# Reading a nanobody interface, swap by swap

An aspartate juts from a helix of our target, a DUF488 family protein from Bacilli, and all three binding loops (CDRs) of the starting nanobody gather around it.

Target: MIQKKRIYDQYLADSDGKRILVDRLWPRGVKKSDAHVDDWAKALAPSNGLRKAWHQGDIDYSRFAQDYQKELSESDDAQAYCQKLLDWESQGTVTLLYAAKNQEENHVLVLMDYLDQFNKETEK

Starting nanobody: EVQLVESGGGLVQAGGSLRLFCAASGFTDSGGVMAWLRQAPGKRREWVALISKSGLELYADSVKDRFTISRDNAKNTVSLQMNSLKPEDTAIYFCARRLRPATYLWGQGTQVTVSS

That aspartate is the target's D76. Numbering runs sequentially along each chain, not by an antibody scheme. Every structure and binding change here is computed by a model, not measured. Each mutant is built on the best design so far, the reference, and swaps are always in the nanobody.

## 1. P101V and A102S

Problem: In CDR3, P101 rests on target S73, while A102 lies against F118 and E121 and hydrogen-bonds to Q79 through its backbone. Would this mutant bind less well than the starting design?

Solution: Yes, far less well in the prediction. The model finds no reliable pose, and either swap could be responsible.

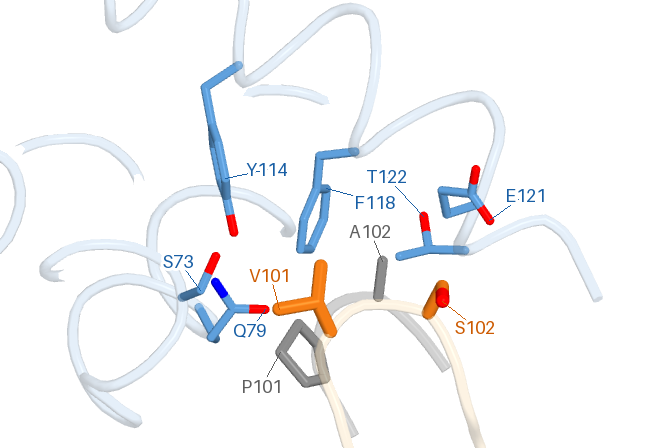
P101V and A102S near target S73, Q79 and F118, with old side chains gray, new ones orange and target residues blue. Only one of the repeated predictions is pictured each time, with dashes for its possible hydrogen bonds; the text counts only contacts that most of the models share.

## 2. L56V and A102D

Problem: CDR2's L56 nestles against target D77 and Y81, and A102 against F118 and E121. Would these swaps leave binding unaffected?

Solution: No, predicted binding drops sharply, with no dependable pose. Valine may fall short of Y81, or aspartate may repel E121.

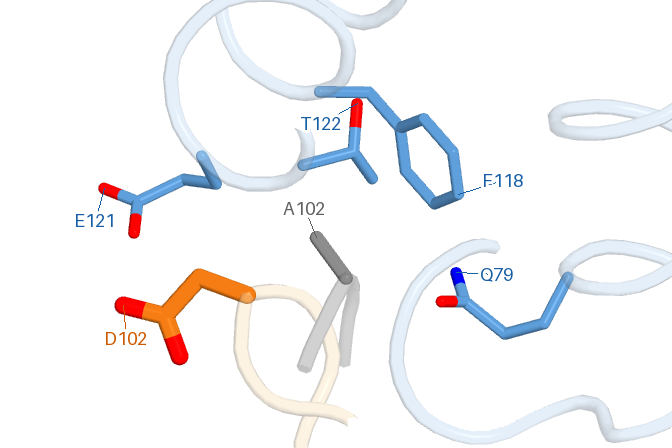
A102D, laid onto the earlier pose, near target F118 and E121.

## 3. A102G and Y104W

Problem: A102 meets target Q79, F118 and E121, while Y104 only grazes Q79 and Q83. Are these swaps likely to reinforce the interaction?

Solution: Yes, predicted binding improves greatly, and this becomes the reference. W104 lies against target Q83 and hydrogen-bonds to it, while G102 just brushes the target. Nanobody P101 gains contact with Q79, and D61 loses a hydrogen bond to W88. The broader ring may supply grip and glycine room, but their contributions cannot be separated.

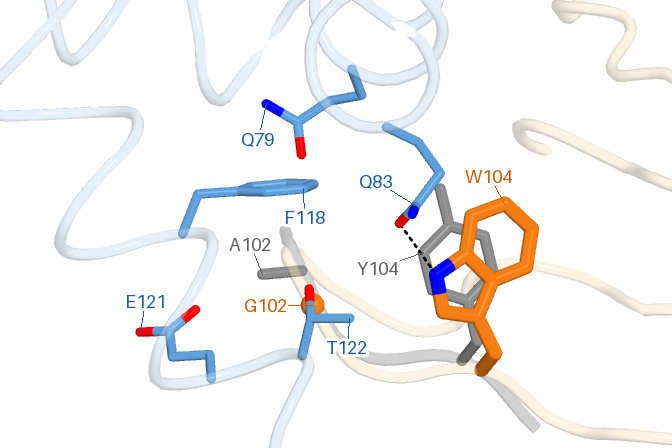
A102G and Y104W near target Q79, Q83 and F118.

## 4. K53N and E57T

Problem: In CDR2, K53 leans on target D76, and E57 has no lasting partner. Would this mutant bind less well than the reference?

Solution: No, it is predicted to bind better, and both swaps are kept. N53 still touches D76 and T57 stays free, so the contacts do not explain the gain.

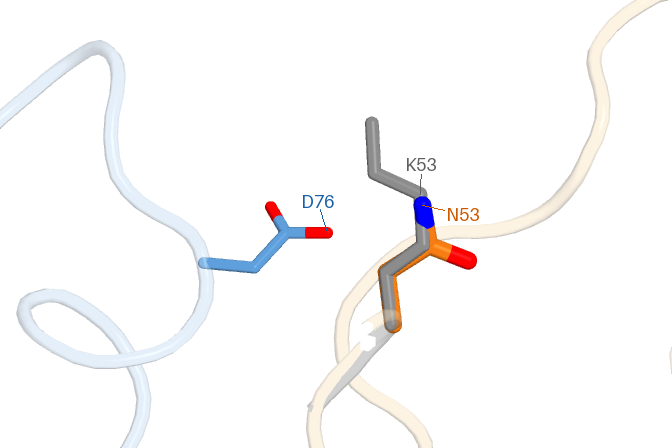
K53N beside target D76.

## 5. G32I and R98A

Problem: CDR1's G32 skims target D76. CDR3's R98 forms a salt bridge with D76 and touches Q79. Is binding indifferent to these swaps?

Solution: No, computed binding falls steeply, and the pose is uncertain. Alanine lacks arginine's reach and polar tip, and isoleucine may crowd D76.

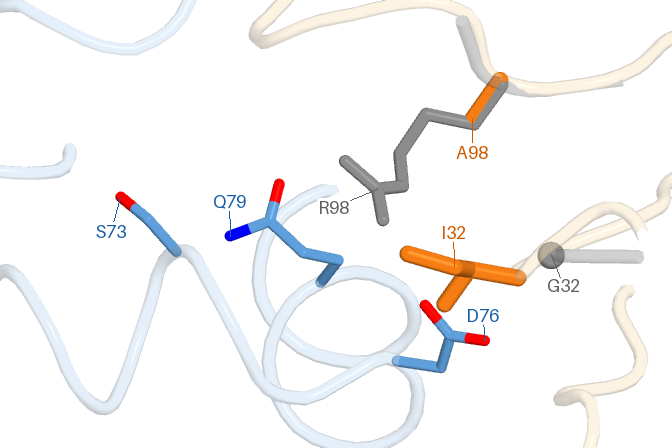
G32I and R98A, laid onto the earlier pose, near target D76 and Q79.

## 6. S54T and L56W

Problem: S54 hydrogen-bonds to target D77, and L56 covers D77 and Y81. Should these swaps strengthen the interaction?

Solution: No, the model expects a much weaker one and cannot place the nanobody reliably. Both add bulk beside D77, where space may be short.

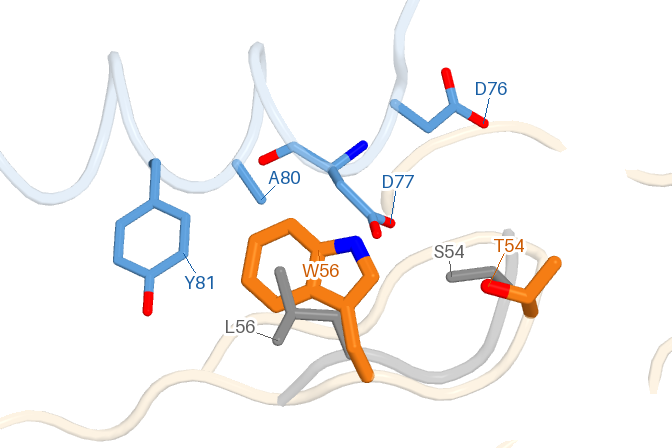
S54T and L56W, laid onto the earlier pose, near target D77 and Y81.

## 7. L50N and S52G

Problem: In CDR2, L50 rests on target Q83, while S52 touches D76 and hydrogen-bonds to D77. Would this mutant bind less well?

Solution: Yes, the predicted loss is large, with no trustworthy pose. Losing a hydrophobic surface, a hydroxyl or both plausibly loosens the hold on the helix.

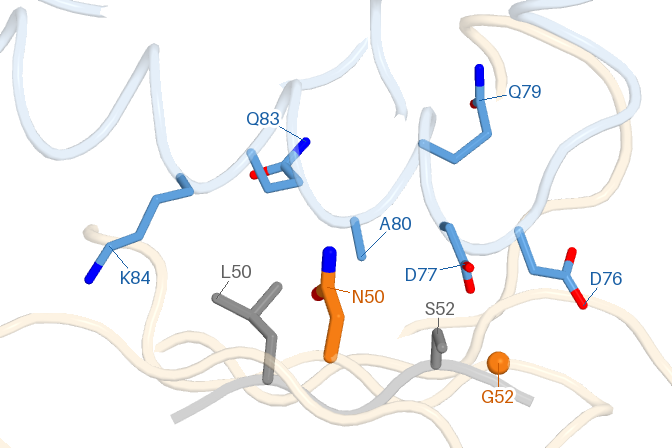
L50N and S52G near target D76, D77 and Q83.

## 8. S54Y and G102N

Problem: S54 hydrogen-bonds to target D77, and G102 lightly touches F118 and T122. Would binding stay the same after these swaps?

Solution: No, modelled binding drops heavily, and no convincing pose emerges. Either small residue may occupy a spot too tight for its replacement.

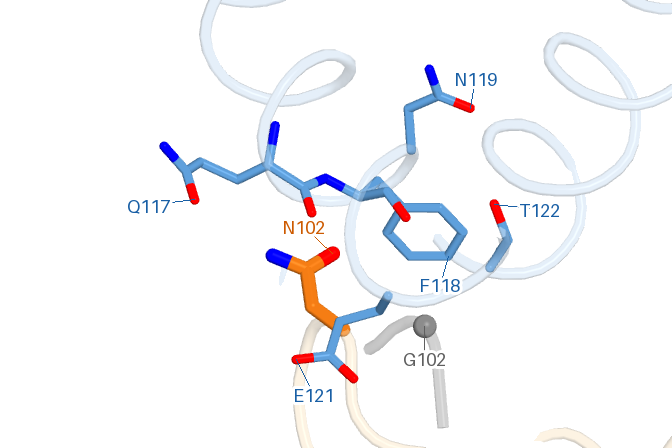
G102N near target F118, N119 and T122.

## 9. L58G

Problem: CDR2's L58 sits among target A80, Y81 and K84. Is glycine likely to reinforce the interaction?

Solution: No, it is predicted to undermine it badly, leaving the pose unresolved. This lone swap shows that L58 matters to the model, probably because it covers a hydrophobic patch that glycine leaves bare.

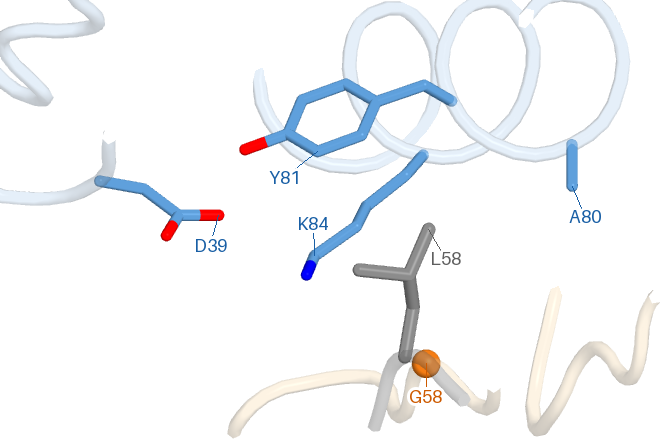
L58G near target A80, Y81 and K84.

## 10. L56K and P101H

Problem: L56 contacts target D77 and Y81, and P101 lies against Q79 and F118. Would this mutant bind less well than the reference?

Solution: Yes, far less well by prediction, with no settled pose. Lysine might seem a match for D77, but it may cover Y81 poorly, or histidine may not fit.

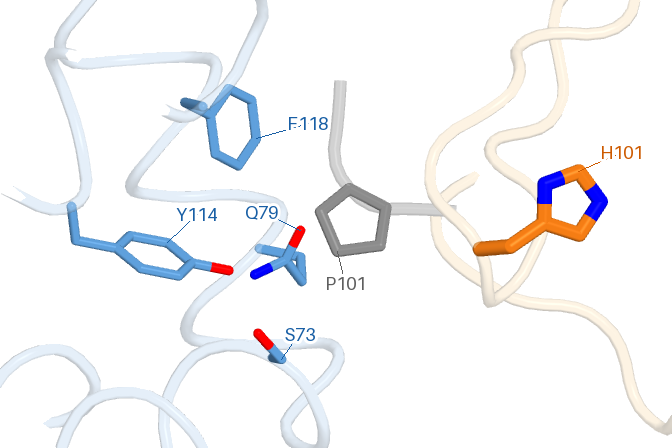
P101H, laid onto the earlier pose, near target Q79 and F118.

## 11. P101T

Problem: P101's ring rests on target Q79 and F118. Would threonine leave binding unaffected?

Solution: No, predicted binding rises, giving a new reference. T101's backbone hydrogen-bonds with target T122, including its backbone. Nanobody R98 gives up its D76 salt bridge and close fit against Q79, and now bonds to the backbone of F118 and to N119. Nanobody V33 and L50 gain contact with Q79 and K84, respectively.

Removing proline frees a backbone NH and may let the loop resettle. Valine and histidine would free it too, but their mutants carried second swaps.

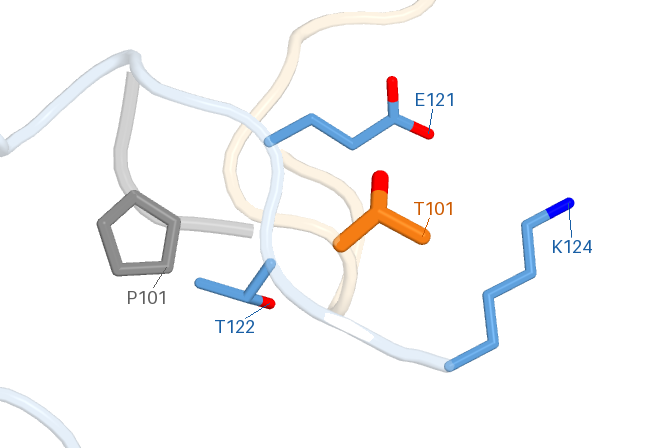
P101T near target E121 and T122, with the old nanobody laid onto the new pose.

## 12. L56M and G102D

Problem: L56 lies on target D77 and Y81, while G102 grazes F118, N119 and K120. Are these swaps likely to tighten the interaction?

Solution: No, computed binding is far weaker. M56 keeps leucine's partners, but D102 puts a negative charge near target E121. Nanobody W104 picks up T122, yet R98's bonds to F118 and N119 vanish, as does T101's backbone pairing with T122. Charge repulsion is the likelier cause.

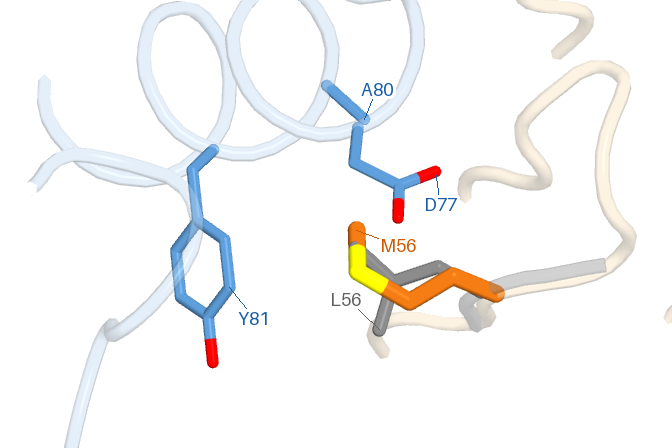
L56M near target D77, A80 and Y81.

## 13. L56Y and G102L

Problem: L56 again starts on target D77 and Y81, and G102 at the edge of F118, N119 and K120. Would this mutant bind less well?

Solution: Yes, predicted binding is much poorer, and the pose is unreliable. Leucine is uncharged, so size may also matter at 102, though tyrosine could equally be at fault.

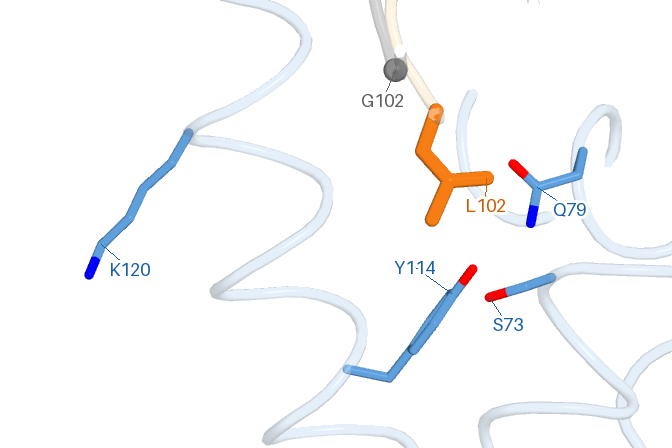
G102L near target Q79, Y114 and K120.

## 14. G31R and G32S

Problem: Both CDR1 glycines just brush target D76. Would these swaps leave binding unaffected?

Solution: Yes, predicted binding is essentially unchanged, and the reference stays. R31 and S32 also only skim D76. A nearby opposite charge does not guarantee a salt bridge.

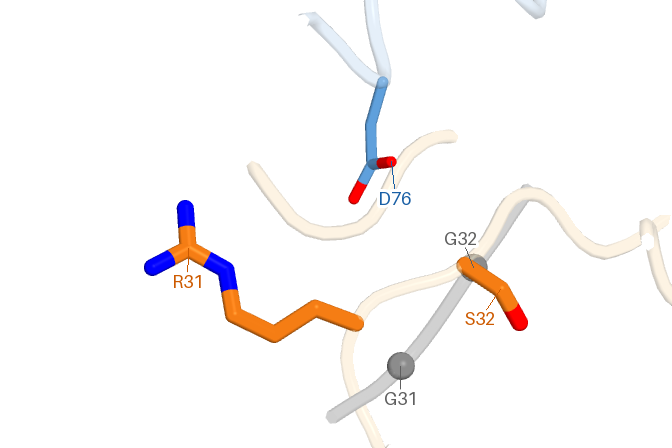
G31R and G32S beside target D76.

## 15. S52K and W104Q

Problem: S52 touches target D76 and bonds to D77, while W104 rests on Q83 and hydrogen-bonds to Q83 and N119. Should these swaps reinforce the interaction?

Solution: No, the model expects a severe loss and offers no firm pose. Lysine may be too long for serine's niche, and glutamine lacks tryptophan's broad face.

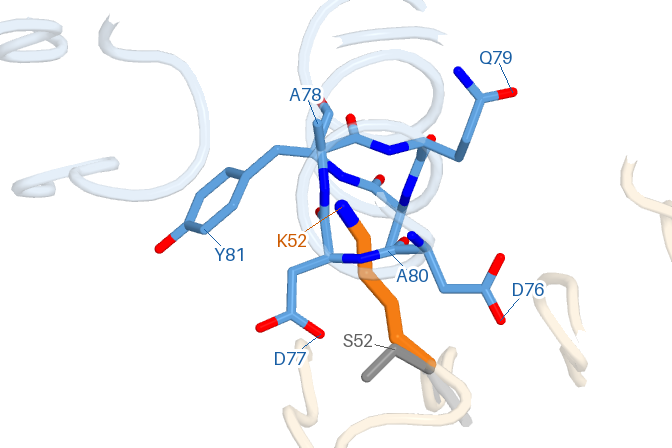
S52K, laid onto the earlier pose, near target D76 and D77.

## 16. V33Y and R98E

Problem: CDR1's V33 fits against target D76, Q79 and A80, and R98 bonds to Q79, N119 and the F118 backbone. Would this mutant bind less well?

Solution: Yes, far less well in the model, with no credible pose. Tyrosine may jam against the helix, and glutamate cannot donate arginine's hydrogen bonds.

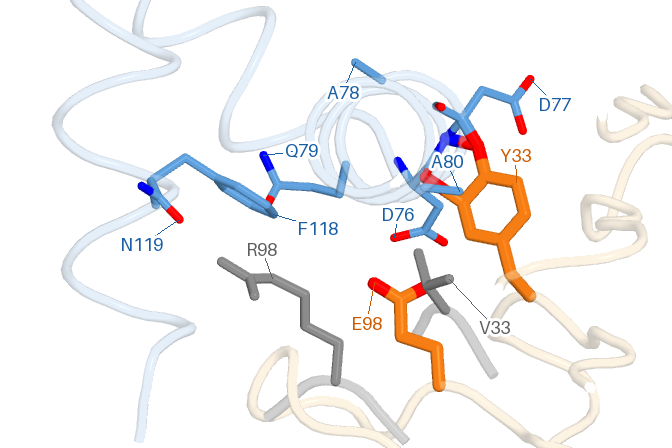
V33Y and R98E, laid onto the earlier pose, near target D76, Q79 and F118.

## 17. G31R and S52H

Problem: G31 grazes target D76, while S52 sits against D76 and bonds to D77. Would binding hold steady?

Solution: No, predicted binding plunges and the pose changes. H52 bonds to target E89, and R31 skims D113, D116 and Q117. Since G31R was tolerated in mutant 14, histidine's bulk is the stronger suspect.

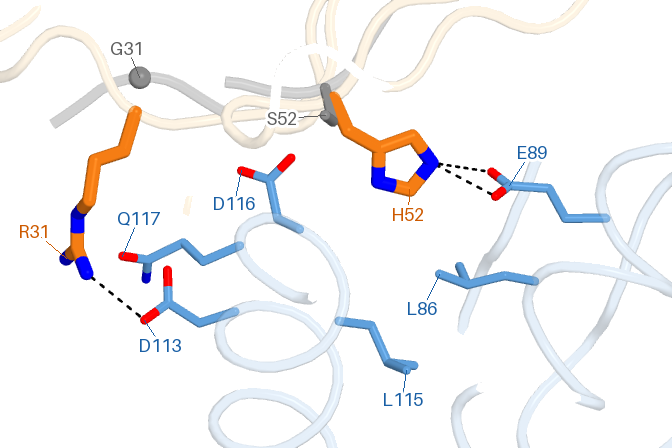
G31R and S52H near target E89, D113 and D116, with the old nanobody laid onto the new pose.

## 18. R98I and T101L

Problem: R98 hydrogen-bonds to target Q79, F118 and N119, and T101 to T122. Are these swaps likely to reinforce the interaction?

Solution: No, expected binding is far weaker, with no reliable pose. Isoleucine cannot make arginine's side-chain bonds, and leucine may disturb the backbone pairing.

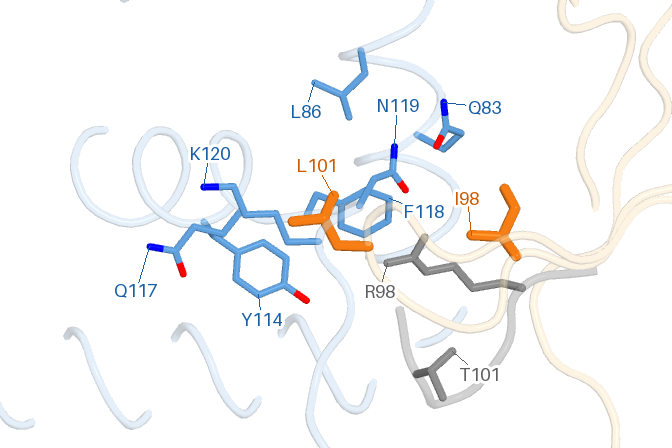
R98I and T101L, laid onto the earlier pose, near target F118 and N119.

## What this target wants

The best design is mutant 11, carrying K53N, E57T, P101T, A102G and Y104W. It has a confidently modelled interface and far better predicted binding than the start.

Final nanobody: EVQLVESGGGLVQAGGSLRLFCAASGFTDSGGVMAWLRQAPGKRREWVALISNSGLTLYADSVKDRFTISRDNAKNTVSLQMNSLKPEDTAIYFCARRLRTGTWLWGQGTQVTVSS

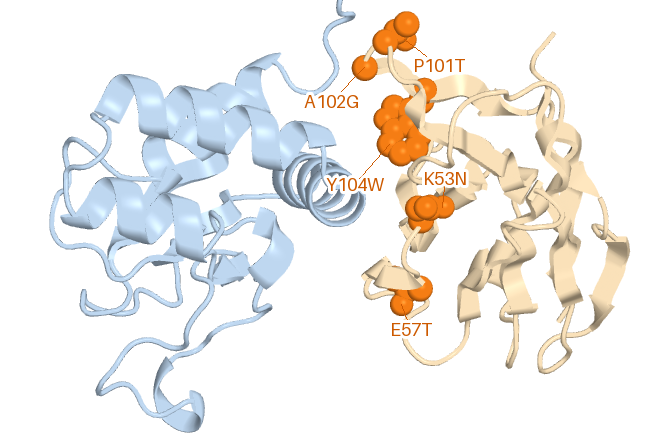
The final complex, with the target pale blue, the nanobody pale orange and changed side chains as orange spheres.

Along the target helix from D76 to K84, the predictions favor compact hydrophobic side chains at nanobody V33, L50, L56 and L58, with the clearest evidence for L58. They favor small hydroxyl residues at 52 and 54 to hydrogen-bond with target D77.

Toward Q83 and the target's loop from F118 to T122, they favor a CDR3 with arginine at 98 to donate hydrogen bonds, threonine at 101 for backbone pairing, glycine at 102 and tryptophan at 104. Neutral residues suit 53 and 57, for unclear reasons, and a salt bridge to D76 appears dispensable.

The predictions discourage bulk beside target D77, negative charge near E121, and stripping the side chains from nanobody L58 or R98. Most swaps came in pairs, so these preferences are firmer as a pattern than at any one position.